The target, an Asp23/Gls24 family envelope stress response protein from Rhodococcus: MNPGSAAQANAADLVVDAALSVPGVVGLHRGAFGEVATYLPGRRVEGVRLTDQLCAVHIVVRIPADLPAVADAVRVRVSPLVDVPVQVTIEDVHAGEREGAPS

The starting binder, a nanobody: EVQLVESGGGVVQPGRSLRLSCAASGFTFSNYEFHWVRQAPGKGLEWIGNIDPDGDTNYNPSLKSLVTISRDDSTNTLYLQMNSLRAEDTAIYYCARRPVVKFTGYTFKNRVDYWGKGTLVTVSS

This is the structural model for those sequences.
């Protein structure tokens, strides 16, 4: 019950911060239905599913971008923060898509 | 034409099990991740779980011990097995798809782009 120290911050919170630090990442993504989260007492950290087996990080990327490079940068920055494999999923892209896209 | 057709719903007694199916056609089934989602009367959507093209599943933690999702790529069919049904499981159950591309080092997912019409499950004495 000591949430105020940086040394005691939950690993999931640190993962969010690391992912957001990567150029091109505009946000974490909670999944299509809010399903991507780490559940903590009294709260949840969206966009990261951290278990004792896996760290899944779900992000939104601004395009144009080198998507493999952005994803790799996220994995590289997150990996030291956790003791489990890191998987990166790009859930959405924020693009300068043409207005009036076909309907 | 893309179709997702849920079936297997109906009236079932509490404590029983039920298996729902979602028959897919009109697209390459193996390129998609599938989700089961439900909506109880007067409530919002509740995510049940998903299954990716490799068969890896994730579940809503509140339902994890009660449900199992599977896929049969040879018949283009998605399944939801529900056990120990309770009145609170009464809902319309939907399947939904989203395109997935797996790359070395990351996965790309597009938005959910198609929903089935749903199948009603009523858990009642």
């Amino acid at each position: 019950m000591n949430p105020g120290s940086a040394a005691q911050a939950n690993a999931a919170d640190l993962v969010v911060d690391a992912a957001l630090s990567v150029p091109g990442v505009v946000g974490l993504h909670r999944g299509a239905f809010g399903e991507v989260a780490t559940y903590l007492p009294g709260r949840r950290v969206e966009g990261v599913r951290l278990t004792d087996q896996l760290c899944a990080v779900h992000i939104v990327v601004r395009i144009p971008a080198d998507l493999p490079a952005v994803a790799d940068a996220v994995r590289v920055r997150v990996s030291p923060l956790v003791d489990v494999p890191v998987q990166v999923t790009i859930e959405d892209v924020h693009a300068g898509e043409r207005e009036g896209a076909p309907s | 034409e893309v179709q997702l057709v849920e079936s297997g719903g109906g009236v079932v007694q509490p404590g029983r099990s039920l298996r729902l199916s979602c028959a897919a056609s009109g697209f390459t089934f193996s390129n998609y991740e599938f989700h089961w989602v439900r909506q109880a009367p007067g409530k919002g959507l509740e995510w049940i779980g998903n299954i990716d093209p490799d068969g890896d599943t994730n579940y809503n933690p509140s339902l994890k011990s009660l449900v199992t999702i599977s896929r049969d790529d040879s018949t283009n069919t998605l399944y939801l097995q529900m056990n120990s049904l309770r009145a609170e499981d009464t809902a319309i159950y939907y399947c939904a798809r989203r395109p997935v591309v797996k790359f070395t080092g990351y996965t790309f997912k597009n938005r959910v782009d198609y929903w089935g019409k749903g199948t009603l499950v009523t858990v009642s004495s």

All structures and binding effects described here were computed, and none were measured. Residues are numbered sequentially along each chain, without an antibody numbering scheme.

The site had two main parts. In one, Phe33 on a target loop sat among the binder's His35, Val37, Trp47, Val112 and Trp115. In the other, the binder's third complementarity-determining region (CDR3) ran along the target strand containing Val88, Thr89 and Ile90, and reached the helical residues Leu67, Pro68 and Ala71. The target's Glu35, Tyr39, Arg49, Glu91 and Asp92 supplied further contacts.

Round 1 tested Asn58Thr in the binder's CDR2, where the asparagine lay against target Arg49 and hydrogen-bonded to it. The mutation was predicted to be neutral, so the starting design remained the running best. Threonine still touched Arg49 but lost the hydrogen bond, which suggested that this bond contributed little.

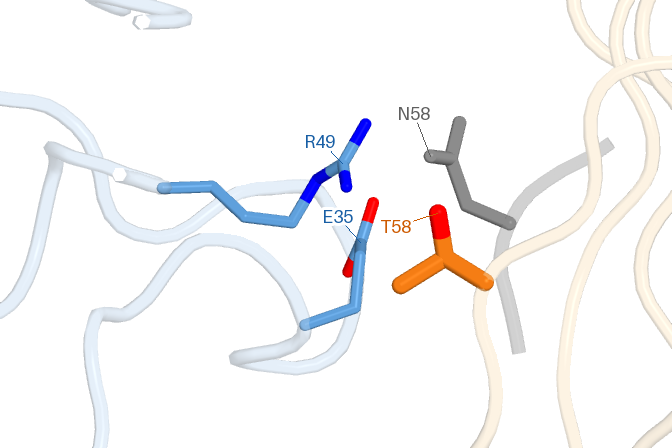
Asn58Thr beside target Glu35 and Arg49, with the old side chain in gray, the new one in orange and target residues in blue. In every panel, a dashed line is a polar contact in that particular model; some don't hold up in repeat predictions, and the text doesn't count them.

In round 2, Lys109Arg changed a CDR3 residue that rested on target Thr89 and shared a backbone hydrogen bond with target Ile90. This was predicted to destabilize the complex severely. No reliable binding arrangement emerged, so there were no new contacts to inspect. Since arginine keeps the positive charge but ends in a broad, flat group, charge alone was apparently not enough here.

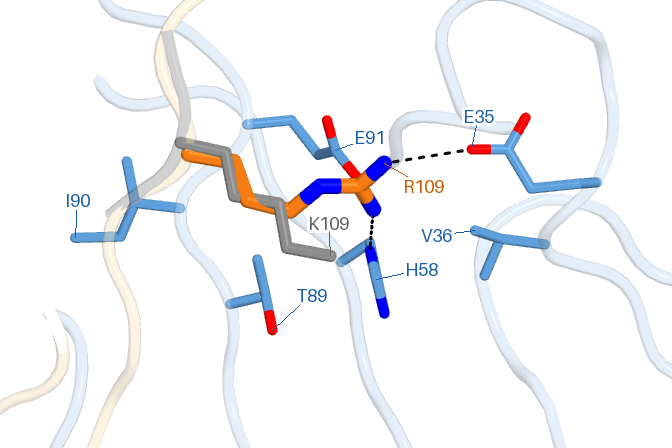
Lys109Arg with target Glu35, His58, Thr89, Ile90 and Glu91.

Round 3 made His35Ile in CDR1, replacing one of the side chains around target Phe33. The predicted effect was strongly deleterious, and the binder could no longer be placed with confidence. A hydrophobic residue might seem a natural neighbor for phenylalanine, but histidine's flat ring or its polar nitrogens may have been needed to shape the pocket.

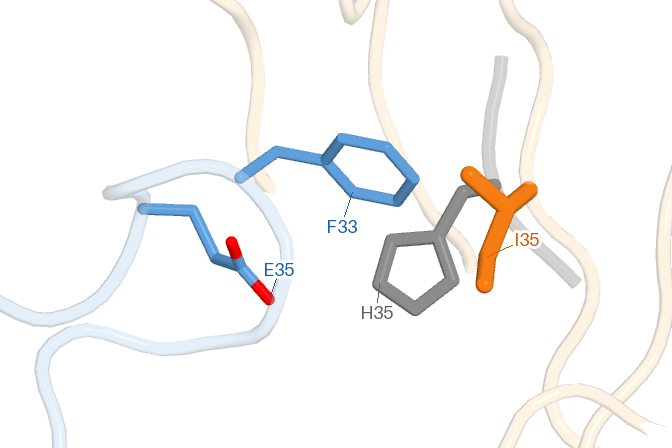
His35Ile with target Phe33 and Glu35.

Round 4 introduced Phe108Val in CDR3, where the phenylalanine touched target Ile90 and Val93. The mutation was predicted to stabilize the complex, and this variant became the running best. Valine kept only the Ile90 contact, so added packing did not explain the gain. Side chains branched at the beta carbon favor an extended backbone, and valine may have helped this segment lie along the target strand.

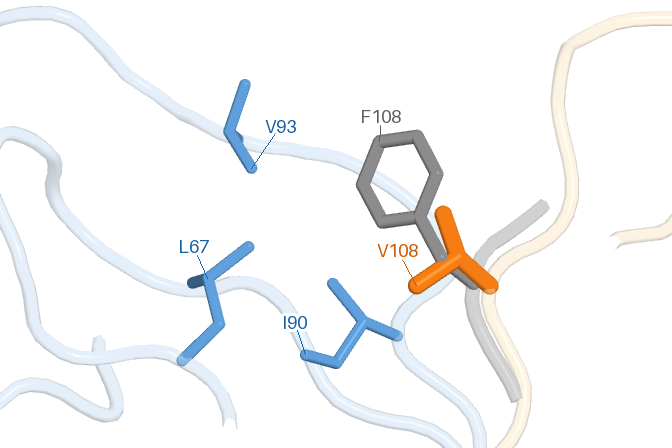
Phe108Val with target Leu67, Ile90 and Val93.

Next door, round 5 tried Thr107Phe. The binder's threonine leaned on target Thr89 while its backbone hydrogen-bonded to target Val88 and Ile90. The change was predicted to be deleterious and was dropped. Phenylalanine preserved those contacts and added target Gln87, so the contacts offered no clear cause. A large ring may simply have fitted less comfortably across the paired strands.

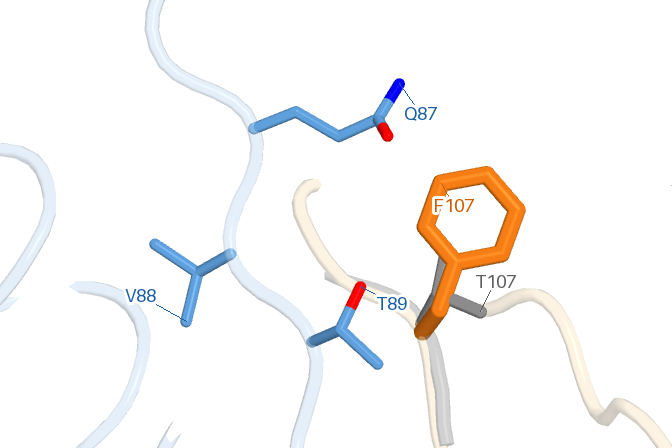
Thr107Phe with target Gln87, Val88 and Thr89.

Asp113His, in round 6, altered a CDR3 residue with no persistent target contact. A large destabilization of the complex was predicted, and the binder's position became uncertain. No lost side-chain contact with the target accounted for this. The aspartate may have supported the shape of CDR3 from within the nanobody.

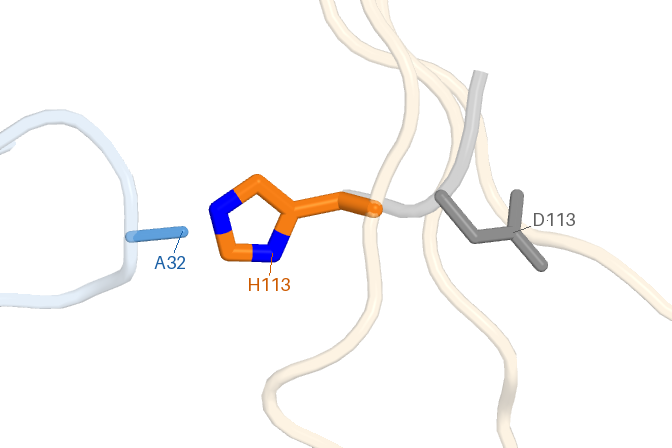
Asp113His with target Ala32.

Round 7 returned to the binder lysine lying against target Thr89 and backbone-bonded to Ile90, this time with Lys109Gln. The mutation was predicted to be highly deleterious, and it yielded no trustworthy model of the complex. Glutamine is polar and flexible, but shorter and uncharged, so it may have lacked the reach or charge this position needed.

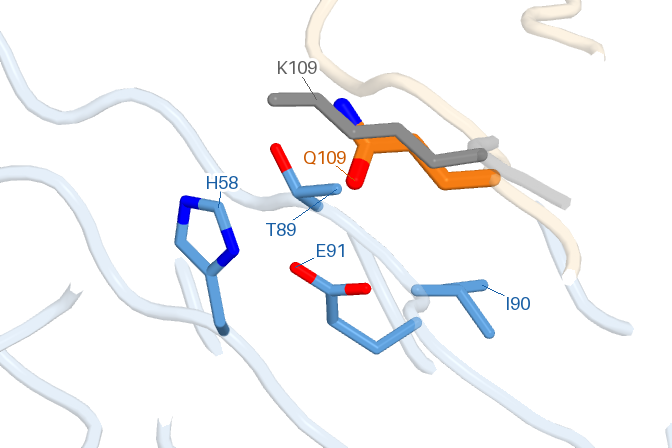
Lys109Gln with target His58, Thr89, Ile90 and Glu91.

In round 8, Lys109Phe put an aromatic ring in the same place beside target Thr89 and Ile90. This too was predicted to destabilize the complex greatly, leaving the binding geometry unresolved. All three replacements could in principle have made the backbone hydrogen bond, so the preference probably lay in lysine's combination of a slender chain and a compact positive tip.

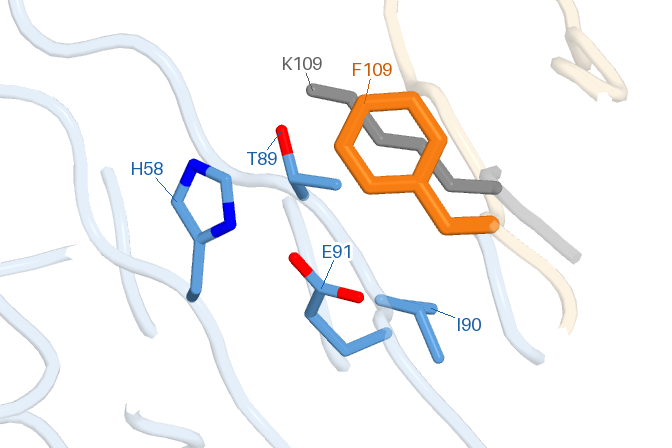
Lys109Phe with target His58, Thr89, Ile90 and Glu91.

Round 9 used Thr107Ser to remove a methyl group from the binder residue that touched target Thr89 and paired with Val88 and Ile90. The complex was predicted to be less stable than with the running best. Serine retained the backbone hydrogen bonds but lost the Thr89 contact. Taken with the phenylalanine result, this suggested that threonine's small, branched shape suited both the strand conformation and the space available.

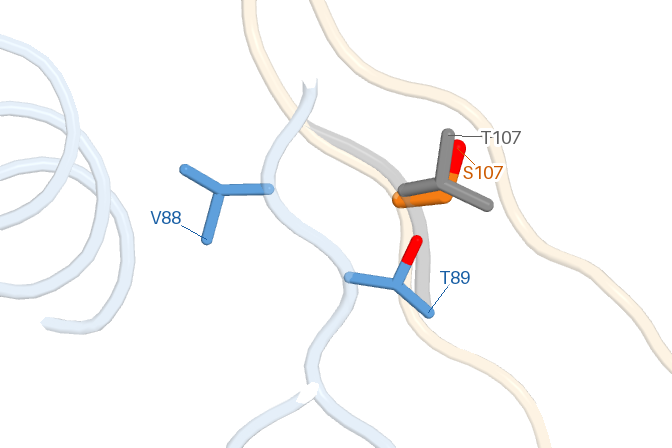
Thr107Ser with target Val88 and Thr89.

Round 10 tested Asn58Trp in CDR2. In the running best, this asparagine touched target Arg49 without a steady hydrogen bond. The predicted effect was neutral, and the mutation was not kept. Tryptophan reached target Val36 as well as Arg49, yet neither it nor threonine made an appreciable difference, so the position appeared tolerant.

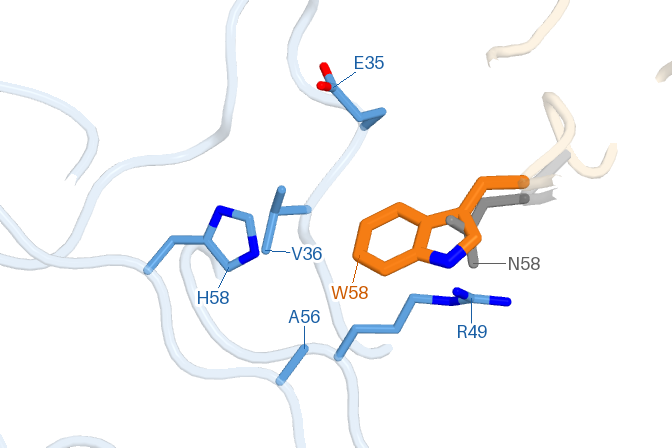
Asn58Trp with target Glu35, Val36, Arg49, Ala56 and His58.

The mutation in round 11 was Arg111Pro, in CDR3. The arginine had formed a salt bridge with target Asp92 in the starting design but had no consistent target contact in the running best. The change was predicted to leave stability about the same, and arginine stayed. Proline made no lasting contact either, which suggested that an intermittent salt bridge here was dispensable.

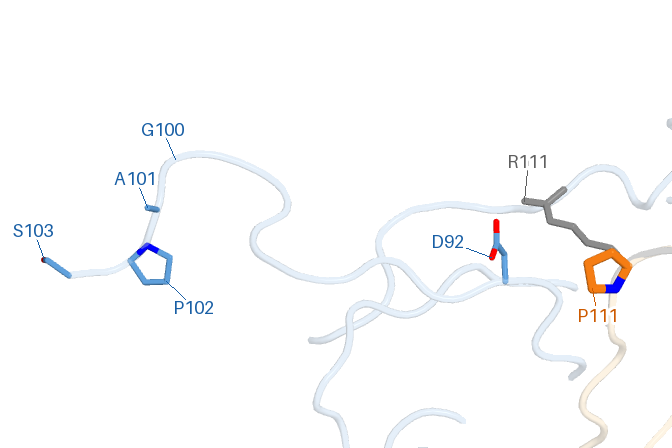
Arg111Pro with target Asp92 and Gly100 through Ser103.

Round 12 revisited the binder histidine next to target Phe33 with His35Leu. It was predicted to be severely deleterious, and no dependable placement of the binder was obtained. Leucine branches farther from the backbone than isoleucine, so beta branching alone could not explain both results. More likely, neither aliphatic side chain could stand in for a flat, polar ring.

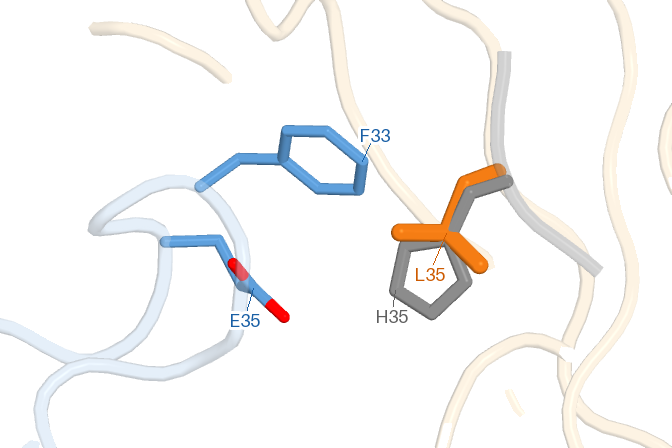
His35Leu with target Phe33 and Glu35.

In round 13, Asn110Gly removed a CDR3 side chain that had no regular contact with the target. The mutation was predicted to be beneficial and joined Phe108Val in the running best. Glycine did not engage the target either, so the effect was presumably indirect. It can adopt backbone angles that strain other residues, and may have eased the turn where CDR3 left the target strand.

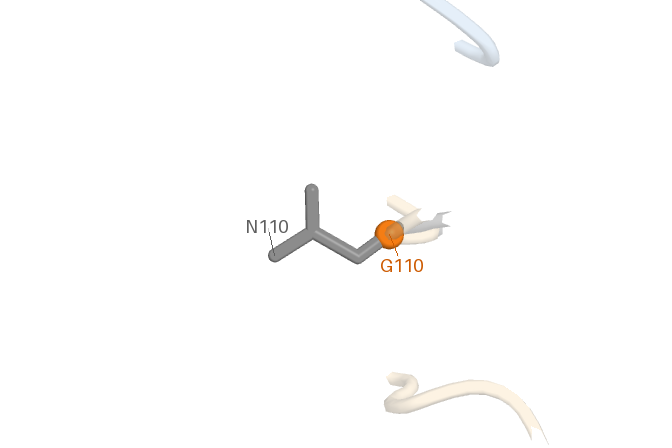
Asn110Gly, with no target residue near enough to be drawn.

Round 14 made Ala96Gly at the base of CDR3, another position without sustained target contact. This was predicted to destabilize the complex, so alanine was retained. The glycine also made no steady contact, leaving the cause open. Losing the methyl group may have loosened the nanobody's own packing or added flexibility where the loop needed a firm anchor.

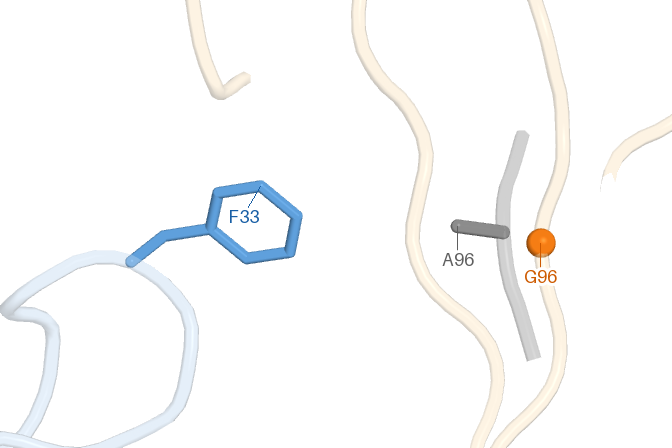
Ala96Gly with target Phe33.

Round 15 tried Tyr106Asn. This CDR3 tyrosine spanned target Leu67, Pro68 and Ala71 on the helix and Val88 and Ile90 on the strand. The predicted result was strongly deleterious. Asparagine touched only Ala71; elsewhere, binder Phe103 gained contact with target Pro68, while binder Pro61 parted from target Tyr39. The short, polar side chain probably could not fill the hydrophobic groove between helix and strand.

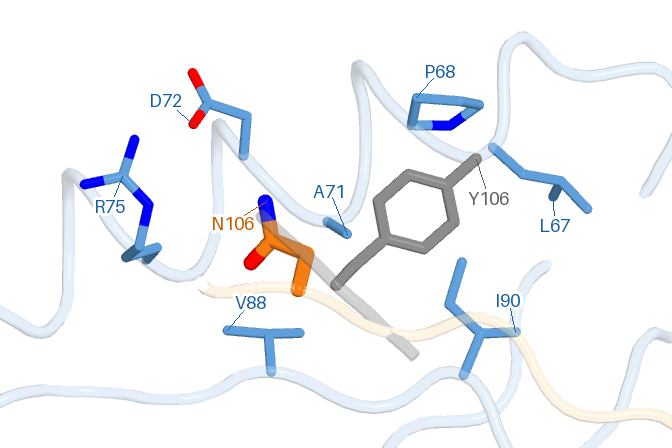
Tyr106Asn with target Leu67, Pro68, Ala71, Val88 and Ile90.

With Val108Tyr, round 16 restored an aromatic ring where the binder's valine rested against target Ile90. The mutation was predicted to be deleterious, and valine was carried forward. Tyrosine still contacted Ile90, so no lost partner explained the result. Valine had now outperformed both phenylalanine and tyrosine, consistent with a preference for a compact, beta-branched residue.

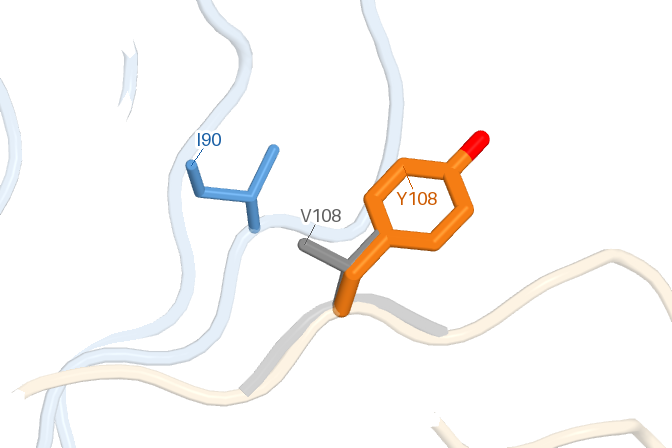
Val108Tyr with target Ile90.

Round 17 introduced Arg98Gln in CDR3, replacing an arginine that formed a salt bridge with target Glu91. It was predicted to stabilize the complex and was added to the running best. Glutamine hydrogen-bonded to Glu91, and binder Lys109 now touched that glutamate too. One plausible reading was that removing a competing positive charge let the lysine approach, while glutamine preserved a polar contact.

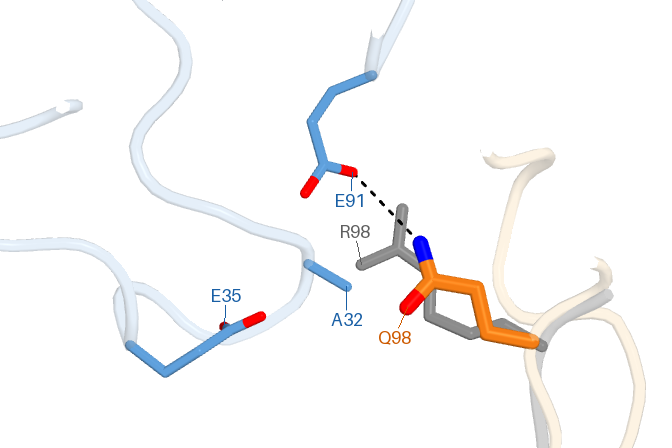
Arg98Gln with target Ala32, Glu35 and Glu91.

In round 18, Tyr106Arg replaced the binder ring lying across target Leu67, Pro68, Ala71, Val88 and Ile90. The complex was predicted to be much less stable. Of those partners, arginine kept only Ala71. It formed a salt bridge with target Asp72 but also approached the like charge of target Arg75, and binder Phe103 again met target Pro68. As with asparagine, lost hydrophobic packing was the likely cost, perhaps compounded here by repulsion.

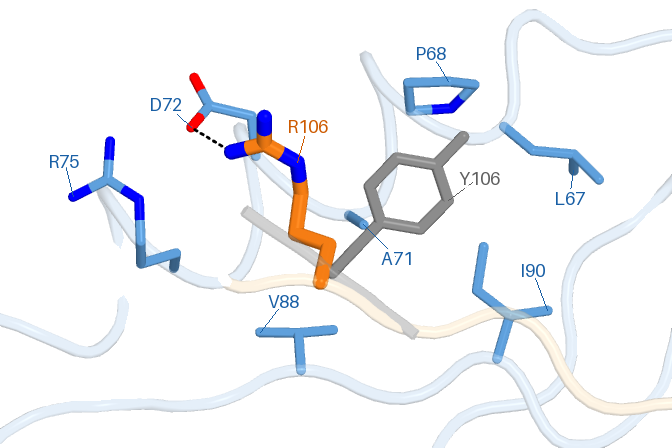
Tyr106Arg with target Leu67, Pro68, Ala71, Asp72, Arg75, Val88 and Ile90.

The best design overall carried Arg98Gln, Phe108Val and Asn110Gly: EVQLVESGGGVVQPGRSLRLSCAASGFTFSNYEFHWVRQAPGKGLEWIGNIDPDGDTNYNPSLKSLVTISRDDSTNTLYLQMNSLRAEDTAIYYCARQPVVKFTGYTVKGRVDYWGKGTLVTVSS

It was predicted to form a far more stable complex than the starting design, and its interface was modelled with confidence. In that model, binder Lys109 formed a salt bridge with target Glu91, and binder Arg111 again paired with target Asp92.

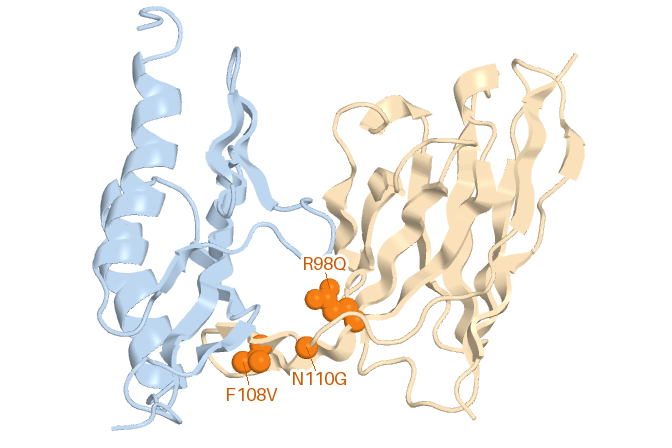
The whole final complex, with the target in pale blue, the binder in pale orange and side chains that differ from the start as orange spheres.

Taken together, the predictions favored a binder that enclosed target Phe33 and paired its CDR3 backbone with the target strand at Val88 and Ile90. Around Phe33, they favored histidine at binder position 35 over aliphatic replacements; the rest of that binder pocket, Val37, Trp47, Val112 and Trp115, went untested. Along CDR3, they favored tyrosine at 106 to cover the hydrophobic groove, small beta-branched residues at 107 and 108 (threonine and valine), and lysine at 109, with an uncharged glutamine at 98 sharing target Glu91.

Away from direct contact, the predictions favored glycine at binder position 110 while keeping Ala96 and Asp113, and they were indifferent to the replacements tried at 58 and 111. Aromatic bulk at 107 or 108 was disfavored, as was serine at 107. The changes most to be avoided, by predicted effect, were a short polar or positively charged residue at 106, an aliphatic residue at 35, histidine at 113, and any of the tested substitutes for Lys109.